# Mutating a minibinder against a HEPN domain-containing protein

The starting design is a 63-residue minibinder with two helices, modelled against a HEPN domain-containing protein from Betaproteobacteria. The structures and affinity outcomes given here are all predictions, with no experimental measurements behind them.

Target sequence: MPRAAEYENLIKTKAFEAVAPTPGAIAGFLRNAADYRSTAEELGPGRHLQVFTLAYEGYFQVVQAVLEFYEVRTKDAGRNLAIQRVSTSLGVDSQEFAFITKAHERRNGTSYVSPFPPVSKAEAATMLSILAKYLPVAHTLTGTP

Starting binder sequence: FFSPFENLSPKQFRVLRLLLIRFRRDFREYRRAKKRHGDEDDDDDDYRYRLPDFLRWAANFIF

Backbone model:
């Protein structure tokens, strides 16, 4: 599939690099994202940190599916760049984009031994709604049923 | 120590599988960062990605 022009420019400037696709990877990432979404929905609203965490990881699976579709990866540890560029490709609006950026920062502050401060109900709901909104968009963008 | 994880329901296993996807990604990113810094003295003392710590953390999602 031909890359969008912005990804070609990022390869040209060495921010991204072209990679050979892995068969089935797009579908696998989107299936994982769907599993994260449904699991977060099943936890219920009172488990804000857990819902937020699962929803964020699901959104990152969407990001990885879109990168795979465009046959690119970031050079070095470019998770933030990947989230930003793919969010643009998905048509994420400015308010959602600002939220996703903050969600990434919160995720970076977590560890398996030192939990970060509590996540609010609104933050958990917003992260899950973003995942739910953009998962179908990613299916359409990548041509995956 | 980890006996609650010995008899997980199918639903609980699905949660664990998803959290393992995250854990494996975190470990891979940690290894890439460690390799990039060229730290030859850091030979296994970072315990952020130990299985017991992960399982304690994961229990907050499963139970």
């Amino acid at each position: 599939m031909p890359r969008a022009a912005e990804y070609e420019n990022l390869i040209k400037t060495k921010a991204f690099e072209a990679v050979a696709p892995t068969p089935g990877a797009i579908a696998g990432f989107l299936r994982n994202a769907a599993d994260y979404r449904s699991t977060a929905e099943e936890l219920g609203p009172g488990r804000h940190l857990q819902v937020f965490t699962l929803a964020y990881e699901g959104y990152f699976q969407v990001v990885q599916a879109v990168l795979e579709f465009y046959e690119v990866r970031t050079k070095d540890a470019g998770r933030n760049l990947a989230i930003q560029r793919v969010s643009t490709s998905l048509g994420v609006d400015s308010q959602e984009f600002a939220f996703i950026t903050k969600a990434h920062e919160r995720r970076n502050g977590t560890s398996y031994v030192s939990p970060f401060p509590p996540v609010s109900k609104a933050e958990a709901a917003t992260m899950l709604s973003i995942l739910a909104k953009y998962l179908p968009v990613a299916h359409t963008l990548t041509g995956t049923p | 120590f980890f006996s609650p994880f010995e008899n997980l329901s199918p639903k609980q296993f699905r949660v664990l599988r998803l959290l393992l996807i995250r854990f494996r990604r975190d470990f891979r990113e940690y290894r890439r960062a460690k390799k990039r810094h060229g730290d030859e003295d850091d030979d296994d003392d970072d315990y952020r990605y130990r299985l017991p710590d992960f399982l304690r953390w994961a229990a907050n999602f499963i139970f």

Helix 1 of the binder lies across a largely helical face of the target. Its Leu18 rests against target Asp35, Tyr36 and Thr39, while its Arg17, Arg22, Asp26 and Glu29 form salt bridges with target Asp35, Glu57, Arg107 and Arg79, respectively. Binder Phe23, along with Tyr49, Phe54 and Trp57 of helix 2, gathers around Tyr112 in a target loop. Each trial is compared with the parent sequence, the best design up to that point, and every mutation is in the binder.

## Trial 1. R25E/D41T

Arg25 in helix 1 hydrogen-bonds to target Gln64, while loop residue Asp41 has no steady target contact. Predicted affinity falls sharply, and the variant cannot be placed reliably on the target. Reversing the charge at the interface or altering the acidic loop could be responsible; this pair does not distinguish them.

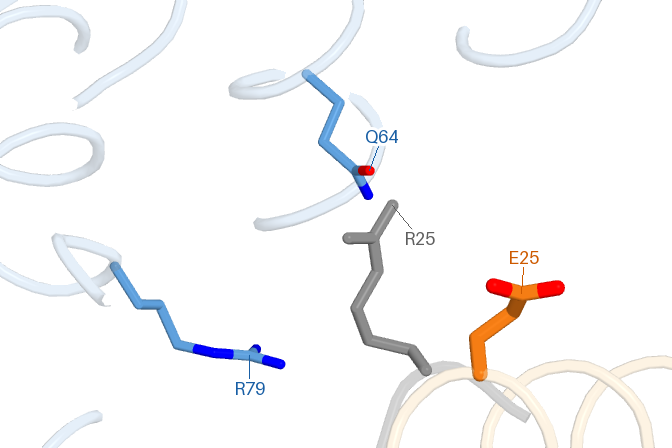
R25E is overlaid on the parent's pose near target Gln64 and Arg79, with the old side chain gray, the new one orange and target residues blue. Dashes in these pictures mark polar contacts in a single prediction; the text counts only contacts that most of the models share.

## Trial 2. K11R/L18F/L19F/F54Y

Lys11 and Leu19 graze target Glu42 and Leu54, respectively. Leu18 lies against target Asp35, Tyr36 and Thr39, and Phe54 against target Tyr112. The mutations bring a large decrease in predicted affinity and leave no dependable binding mode. Adjacent phenylalanines may be too bulky where the helices meet, although the other changes could contribute.

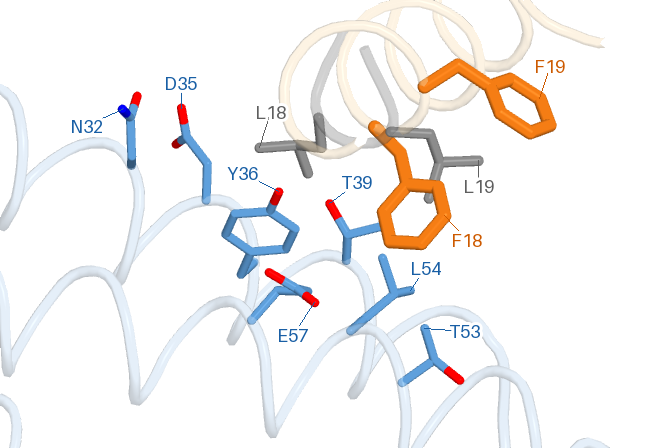
L18F/L19F is overlaid on the parent's pose, with target Asp35, Tyr36, Thr39 and Leu54.

## Trial 3. K11H/R25P/E29R

Lys11 lightly contacts target Glu42, Arg25 hydrogen-bonds to target Gln64, and Glu29 pairs with target Arg79. Predicted affinity falls steeply, with the docking left uncertain. Two hazards are plausible: proline interrupts the backbone hydrogen bonding of helix 1, and arginine at position 29 would face another positive charge.

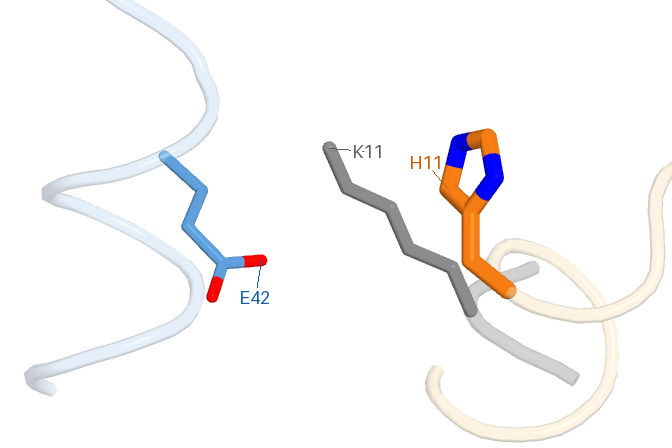
K11H is overlaid on the parent's pose beside target Glu42.

## Trial 4. K11L/L20Q/R31Y/D53N

Lys11 brushes target Glu42, Leu20 and Arg31 make no lasting target contact, and Asp53 in helix 2 leans on target Val113. The variant's predicted affinity is far lower, and no trustworthy complex emerges. These modest contacts do not explain the loss, which might instead involve the binder's own fold.

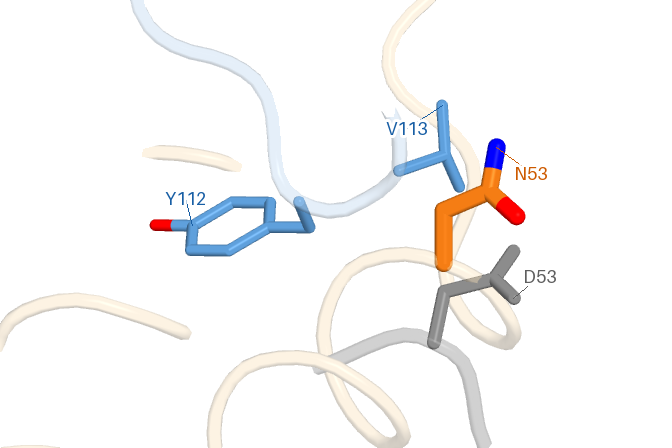
D53N is overlaid on the parent's pose near target Tyr112 and Val113.

## Trial 5. V15I/L18K/R22H

Val15 just reaches target Thr39, Leu18 sits against target Asp35, Tyr36 and Thr39, and Arg22 forms a salt bridge with target Glu57. Predicted affinity decreases greatly, and the binder's position becomes unreliable. Lysine may be a poor fit for the leucine's site, and the shorter, mostly neutral histidine is unlikely to preserve the bridge.

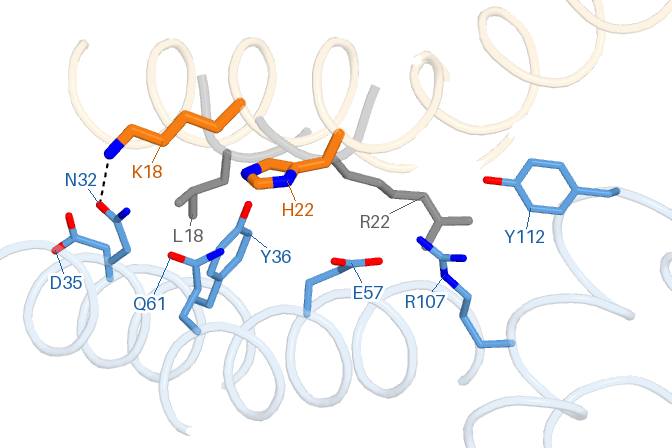
L18K/R22H is shown with target Asp35, Tyr36, Glu57 and Arg107.

## Trial 6. D26E/W57V

Asp26 forms a salt bridge with target Arg107 and a hydrogen bond with target Tyr112. Trp57 lies against that tyrosine and target Thr53. A steep fall in predicted affinity follows, without a credible docked structure. Glutamate keeps the charge but may overshoot its partners, while valine offers little of tryptophan's broad surface.

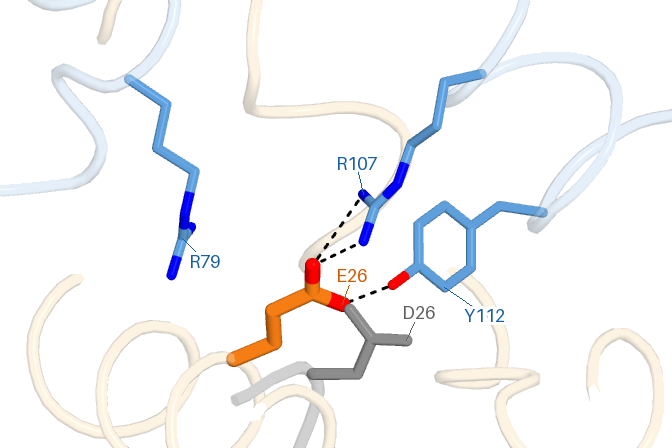
D26E is shown with target Arg79, Arg107 and Tyr112.

## Trial 7. F1L/V15I

Phe1, at the binder's N terminus, has no steady target contact, and Val15 only skims target Thr39. Predicted affinity rises, and both mutations enter the parent sequence. Ile15 now packs against target Thr39, which also gains a hydrogen bond from binder Arg14, while Leu1 stays uninvolved. Isoleucine's extra carbon plausibly fills a small gap, though it is not tested alone. Its presence here suggests that the loss in trial 5 comes from L18K, R22H or both.

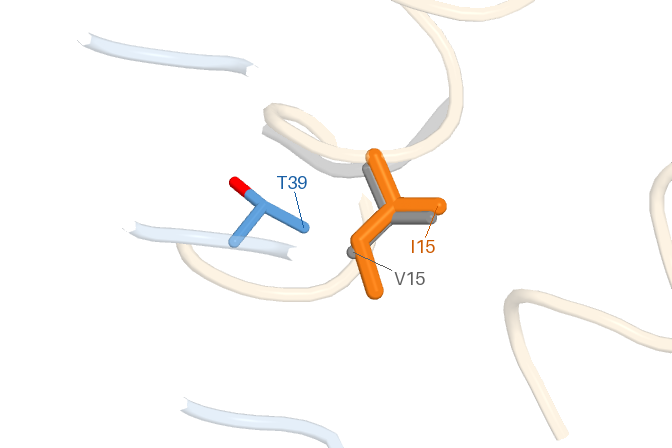
V15I is shown beside target Thr39.

## Trial 8. R25E/D43E/D44E

In the new parent, Arg25 contacts target Phe60 and hydrogen-bonds to target Gln64, but lies near the like charge of target Arg79. Loop residues Asp43 and Asp44 have no regular target partners. Predicted affinity is essentially unchanged, so the parent is kept.

Glu25 hydrogen-bonds to target Gln61 and Gln64 but approaches the negative target Glu57. Around target Tyr112, binder Phe23 loses its contact and Asp26 its hydrogen bond, while Arg48 gains a contact. Gains and losses may cancel, and R25E is evidently tolerated in this background, unlike in trial 1.

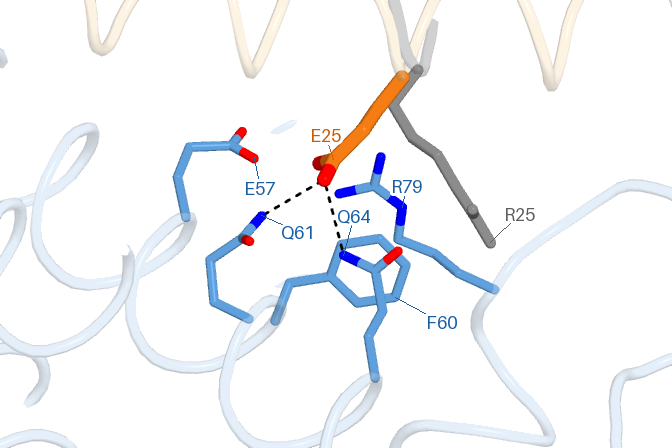
R25E is shown with target Glu57, Phe60, Gln61, Gln64 and Arg79.

## Trial 9. D41S/W57F

Asp41 makes no persistent target contact, whereas Trp57 spans target Thr53, Tyr112 and Phe116. Predicted affinity decreases. Phe57 contacts target Ser111 instead, binder Phe23 loses target Tyr112, and binder Arg22 gains contacts with target Thr53 and Ser111. The smaller ring probably loosens the aromatic cluster, consistent with trial 6, although a contribution from Ser41 cannot be excluded.

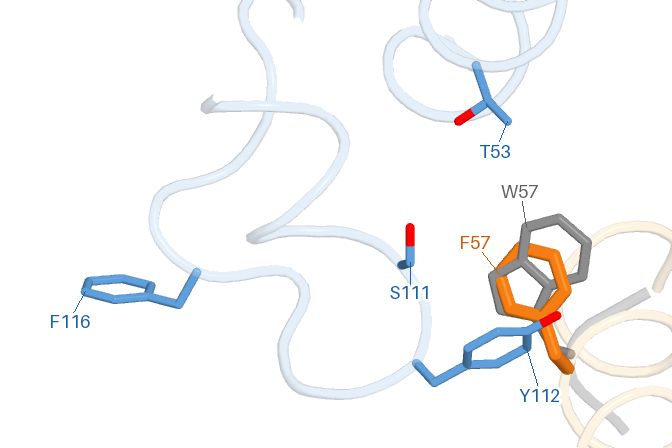
W57F is shown with target Thr53, Ser111, Tyr112 and Phe116.

## Trial 10. L18A/R36Q

Leu18 nestles against target Asp35, Tyr36 and Thr39, and Arg36, far along the same helix, forms a salt bridge with target Asp76. Predicted affinity falls heavily, and no convincing pose remains. Alanine would leave a gap and glutamine lacks the charge, so helix 1 may lose its hold at well-separated points.

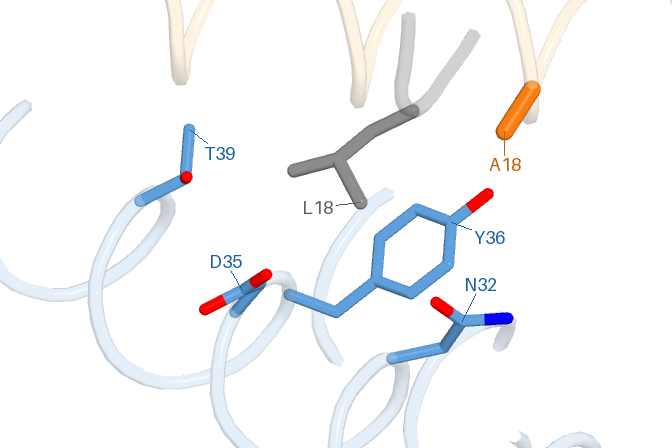
L18A is shown with target Asn32, Asp35, Tyr36 and Thr39.

## Trial 11. E29M/R32G

Glu29 pairs with target Arg79, and Arg32 makes slight contact with target Arg73 and Asp76. The result is a large drop in predicted affinity and an ill-defined complex. As in trial 3, the acid facing target Arg79 is removed, which may matter; glycine could also destabilize the helix.

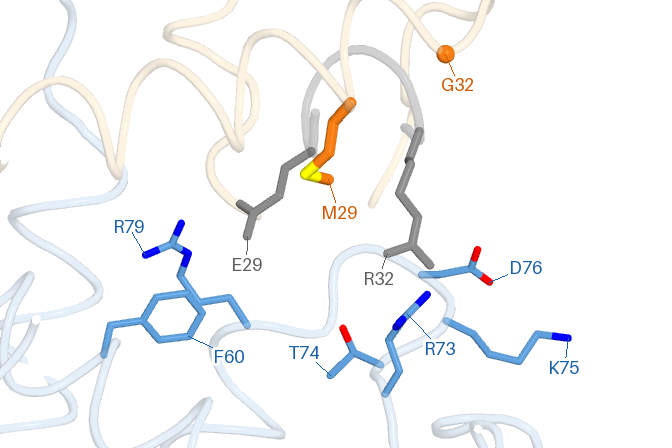
E29M/R32G is overlaid on the parent's pose, with target Arg73, Asp76 and Arg79.

## Trial 12. L19F/R48Y

Leu19 has only a glancing contact with target Leu54, as does Arg48 of helix 2 with target Tyr112. Predicted affinity decreases sharply, and the variant has no well-supported placement. The old contacts say little about why. L19F also appears in trial 2, hinting that an aromatic ring crowds this position.

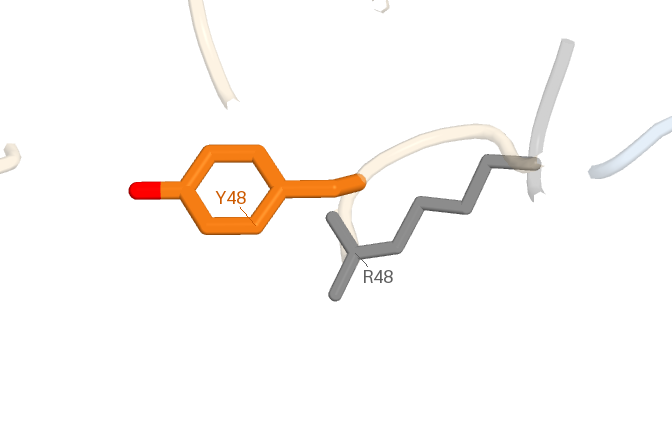
R48Y is overlaid on the parent's pose, with no target residue near enough to draw.

## Trial 13. F2L/K11L/R25E/R50M

Phe2 and Arg50 lack steady target contacts, and Lys11 grazes target Glu42. Arg25 touches target Phe60 and Gln64, close to target Arg79. Predicted affinity increases, and all four mutations are carried into the parent sequence.

Leu11 settles against target Glu42, and Glu25 again hydrogen-bonds to target Gln61 and Gln64 while lying near target Glu57. Leu2 and Met50 remain out of contact. Binder Phe61 and Ile62 gain backbone hydrogen bonds to target Gln50 and Arg47, although binder Asp26 and Tyr49 no longer pack against target Tyr112. Closer packing at position 11 and relief of repulsion from target Arg79 may help. However, K11L and R25E each appear in earlier variants with much lower predicted affinity, so the gain belongs to the combination.

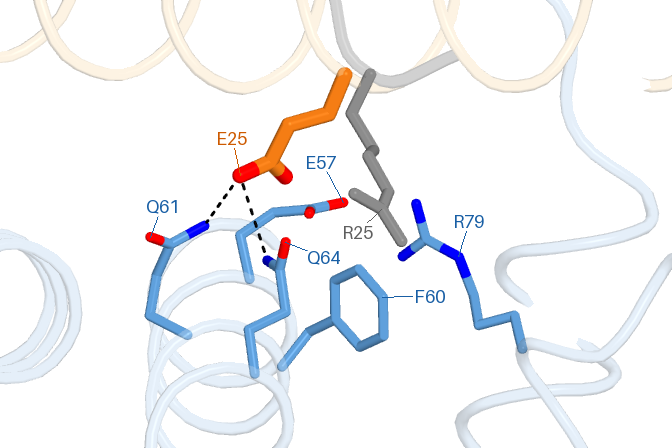
R25E is shown among target Glu57, Phe60, Gln61, Gln64 and Arg79.

## Trial 14. R14K/I21V/R32Q/D53S

Arg14 forms a salt bridge with target Glu42, and Ile21 brushes target Asn32, Tyr36 and Gln61. Arg32 hydrogen-bonds to the backbone of target Thr74, near the like-charged target Arg73, and Asp53 rests on target Val113. Predicted affinity holds about level, and the parent stays.

Lys14 keeps the bridge and Val21 the light contacts, while Gln32 and Ser53 only skim the target. Binder Arg36 loses its bridge to target Asp76, but binder Trp57 gains contact with target Phe116. These positions seem tolerant of such changes, perhaps because the charge at position 14 survives and Gln32 gives up a repulsion along with a hydrogen bond.

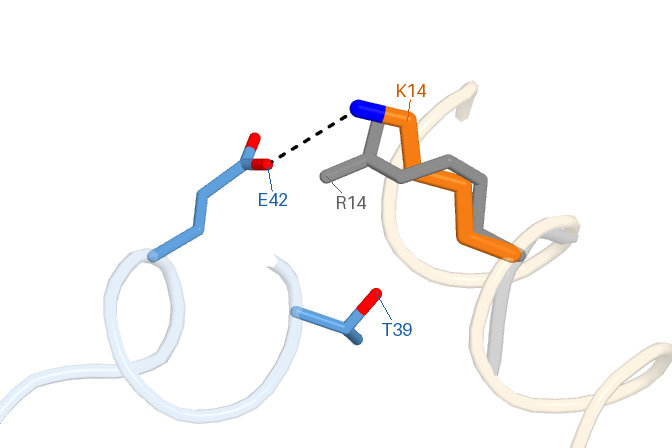
R14K is shown with target Thr39 and Glu42.

## Trial 15. L19K/F23I/F54Y

Leu19 lightly touches target Leu54, and both Phe23 and Phe54 lie against target Tyr112. Predicted affinity falls a long way, leaving the pose in doubt. Lysine brings charge beside a hydrophobic residue, isoleucine removes a ring from the aromatic cluster, and tyrosine adds a hydroxyl to it. Any of these could account for the loss.

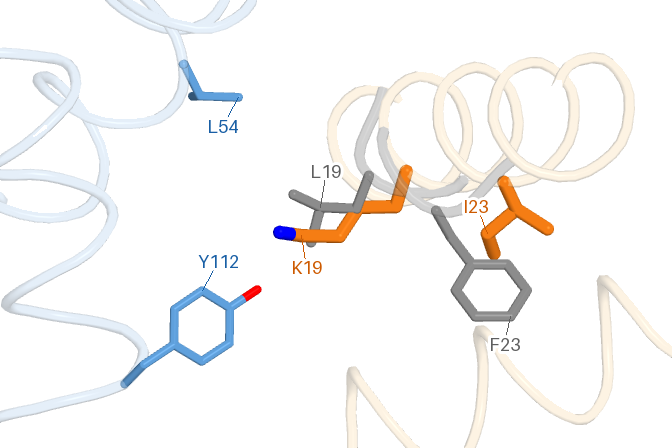
L19K/F23I is shown with target Leu54 and Tyr112.

## Trial 16. L18Y/I21F/D26N/F61Y

Leu18 contacts target Asp35, Tyr36 and Thr39, and Ile21 grazes target Asn32, Tyr36 and Gln61. Asp26 bridges target Arg79 and Arg107 and hydrogen-bonds to target Tyr112, while Phe61 fits against target Gln50, Thr53 and Leu54. Predicted affinity is greatly reduced, and no reliable complex forms in the model. The larger side chains may crowd the interface, and neutral asparagine cannot maintain the salt bridges.

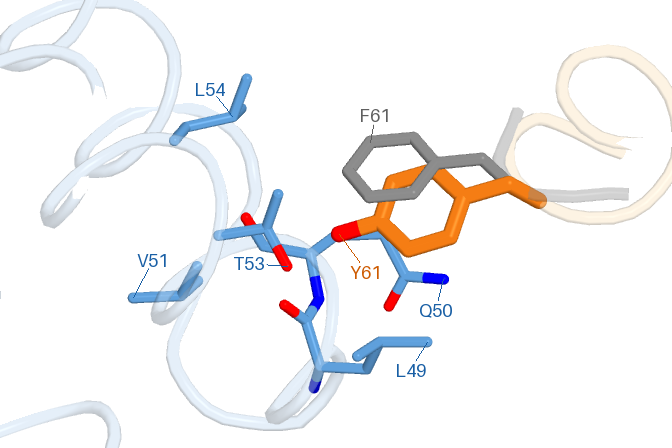
F61Y is overlaid on the parent's pose near target Gln50, Thr53 and Leu54.

## Trial 17. L11P/I15V/R22Y/F54L

Leu11 and Ile15 rest against target Glu42 and Leu43, respectively. Arg22 pairs with target Glu57, and Phe54 meets target Tyr112. Again predicted affinity decreases steeply, with no secure docking position. Valine at position 15 is compatible with the starting pose, so likelier causes are the lost salt bridge, the lost phenyl ring or proline's effect on helix 1.

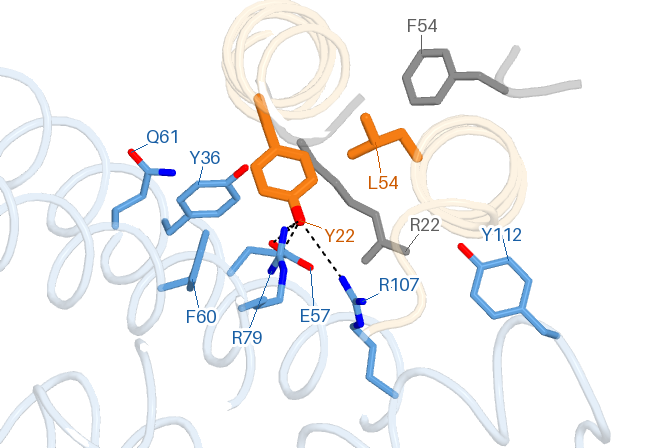
R22Y/F54L is shown with target Glu57, Arg107 and Tyr112.

## Trial 18. F13A/H37R/P52E

Phe13 and His37 in helix 1 and Pro52 in helix 2 all lack steady target contacts. Predicted affinity rises, and the three mutations are retained. None of the new side chains engages the target, but binder Glu25 gains a salt bridge with target Arg79, while binder Arg17 loses its bridge to target Asp35. The effect is presumably indirect: alanine, arginine and glutamate all suit helices, and replacing the proline may steady helix 2.

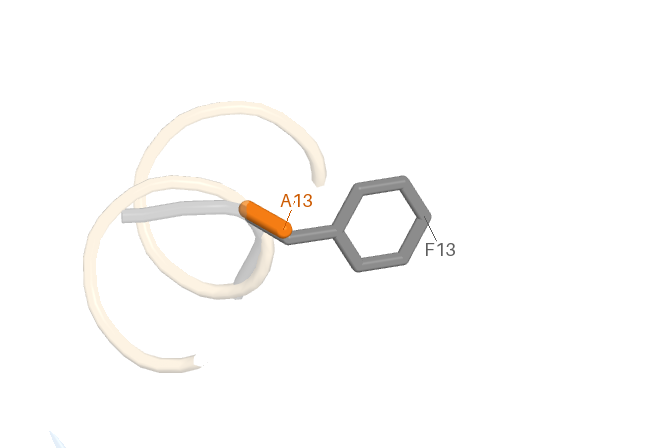
F13A is shown, with no target residue close enough to draw.

## The final design and what the target favors

The best design is that of trial 18, carrying F1L/F2L/K11L/F13A/V15I/R25E/H37R/R50M/P52E. Its predicted affinity is far higher than that of the starting design, and its interface is modelled with confidence.

Final binder sequence: LLSPFENLSPLQARILRLLLIRFREDFREYRRAKKRRGDEDDDDDDYRYMLEDFLRWAANFIF

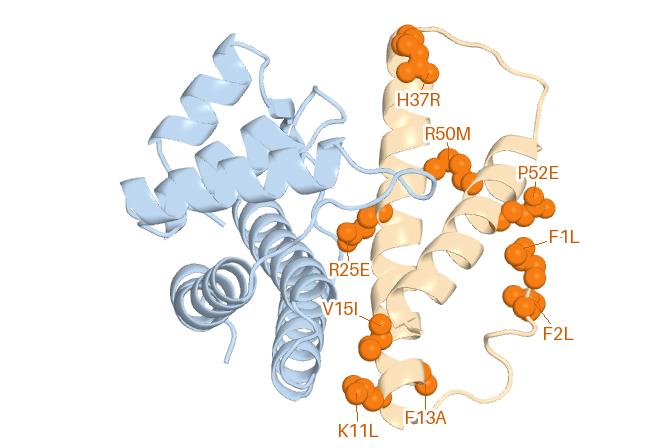
The final complex is shown with the target pale blue, the binder pale orange and side chains that differ from the start as orange spheres.

Because every trial combines mutations, the preferences at single positions are inferences. Along binder helix 1, the predictions favor medium-sized aliphatic side chains, above all Leu18 against target Asp35, Tyr36 and Thr39. Leu19 is worth keeping, and Leu11 and Ile15 accompany gains in predicted affinity.

They also favor matched charges. Binder position 14 can be arginine or lysine opposite target Glu42, and Arg22 pairs with target Glu57. Binder Glu25, Asp26 and Glu29 form an acidic patch around target Arg79, with Asp26 also reaching target Arg107 and Tyr112. On helix 2, the preferred side chains are large and aromatic: Phe54 and Trp57 against target Tyr112, and Phe61 against target Gln50 and Thr53. Helix-friendly residues away from the interface may add support.

The predictions argue against shrinking, enlarging or charging Leu18, removing the charges at binder positions 22, 26 or 29, trimming or altering the binder's rings around target Tyr112, and putting proline or glycine into helix 1.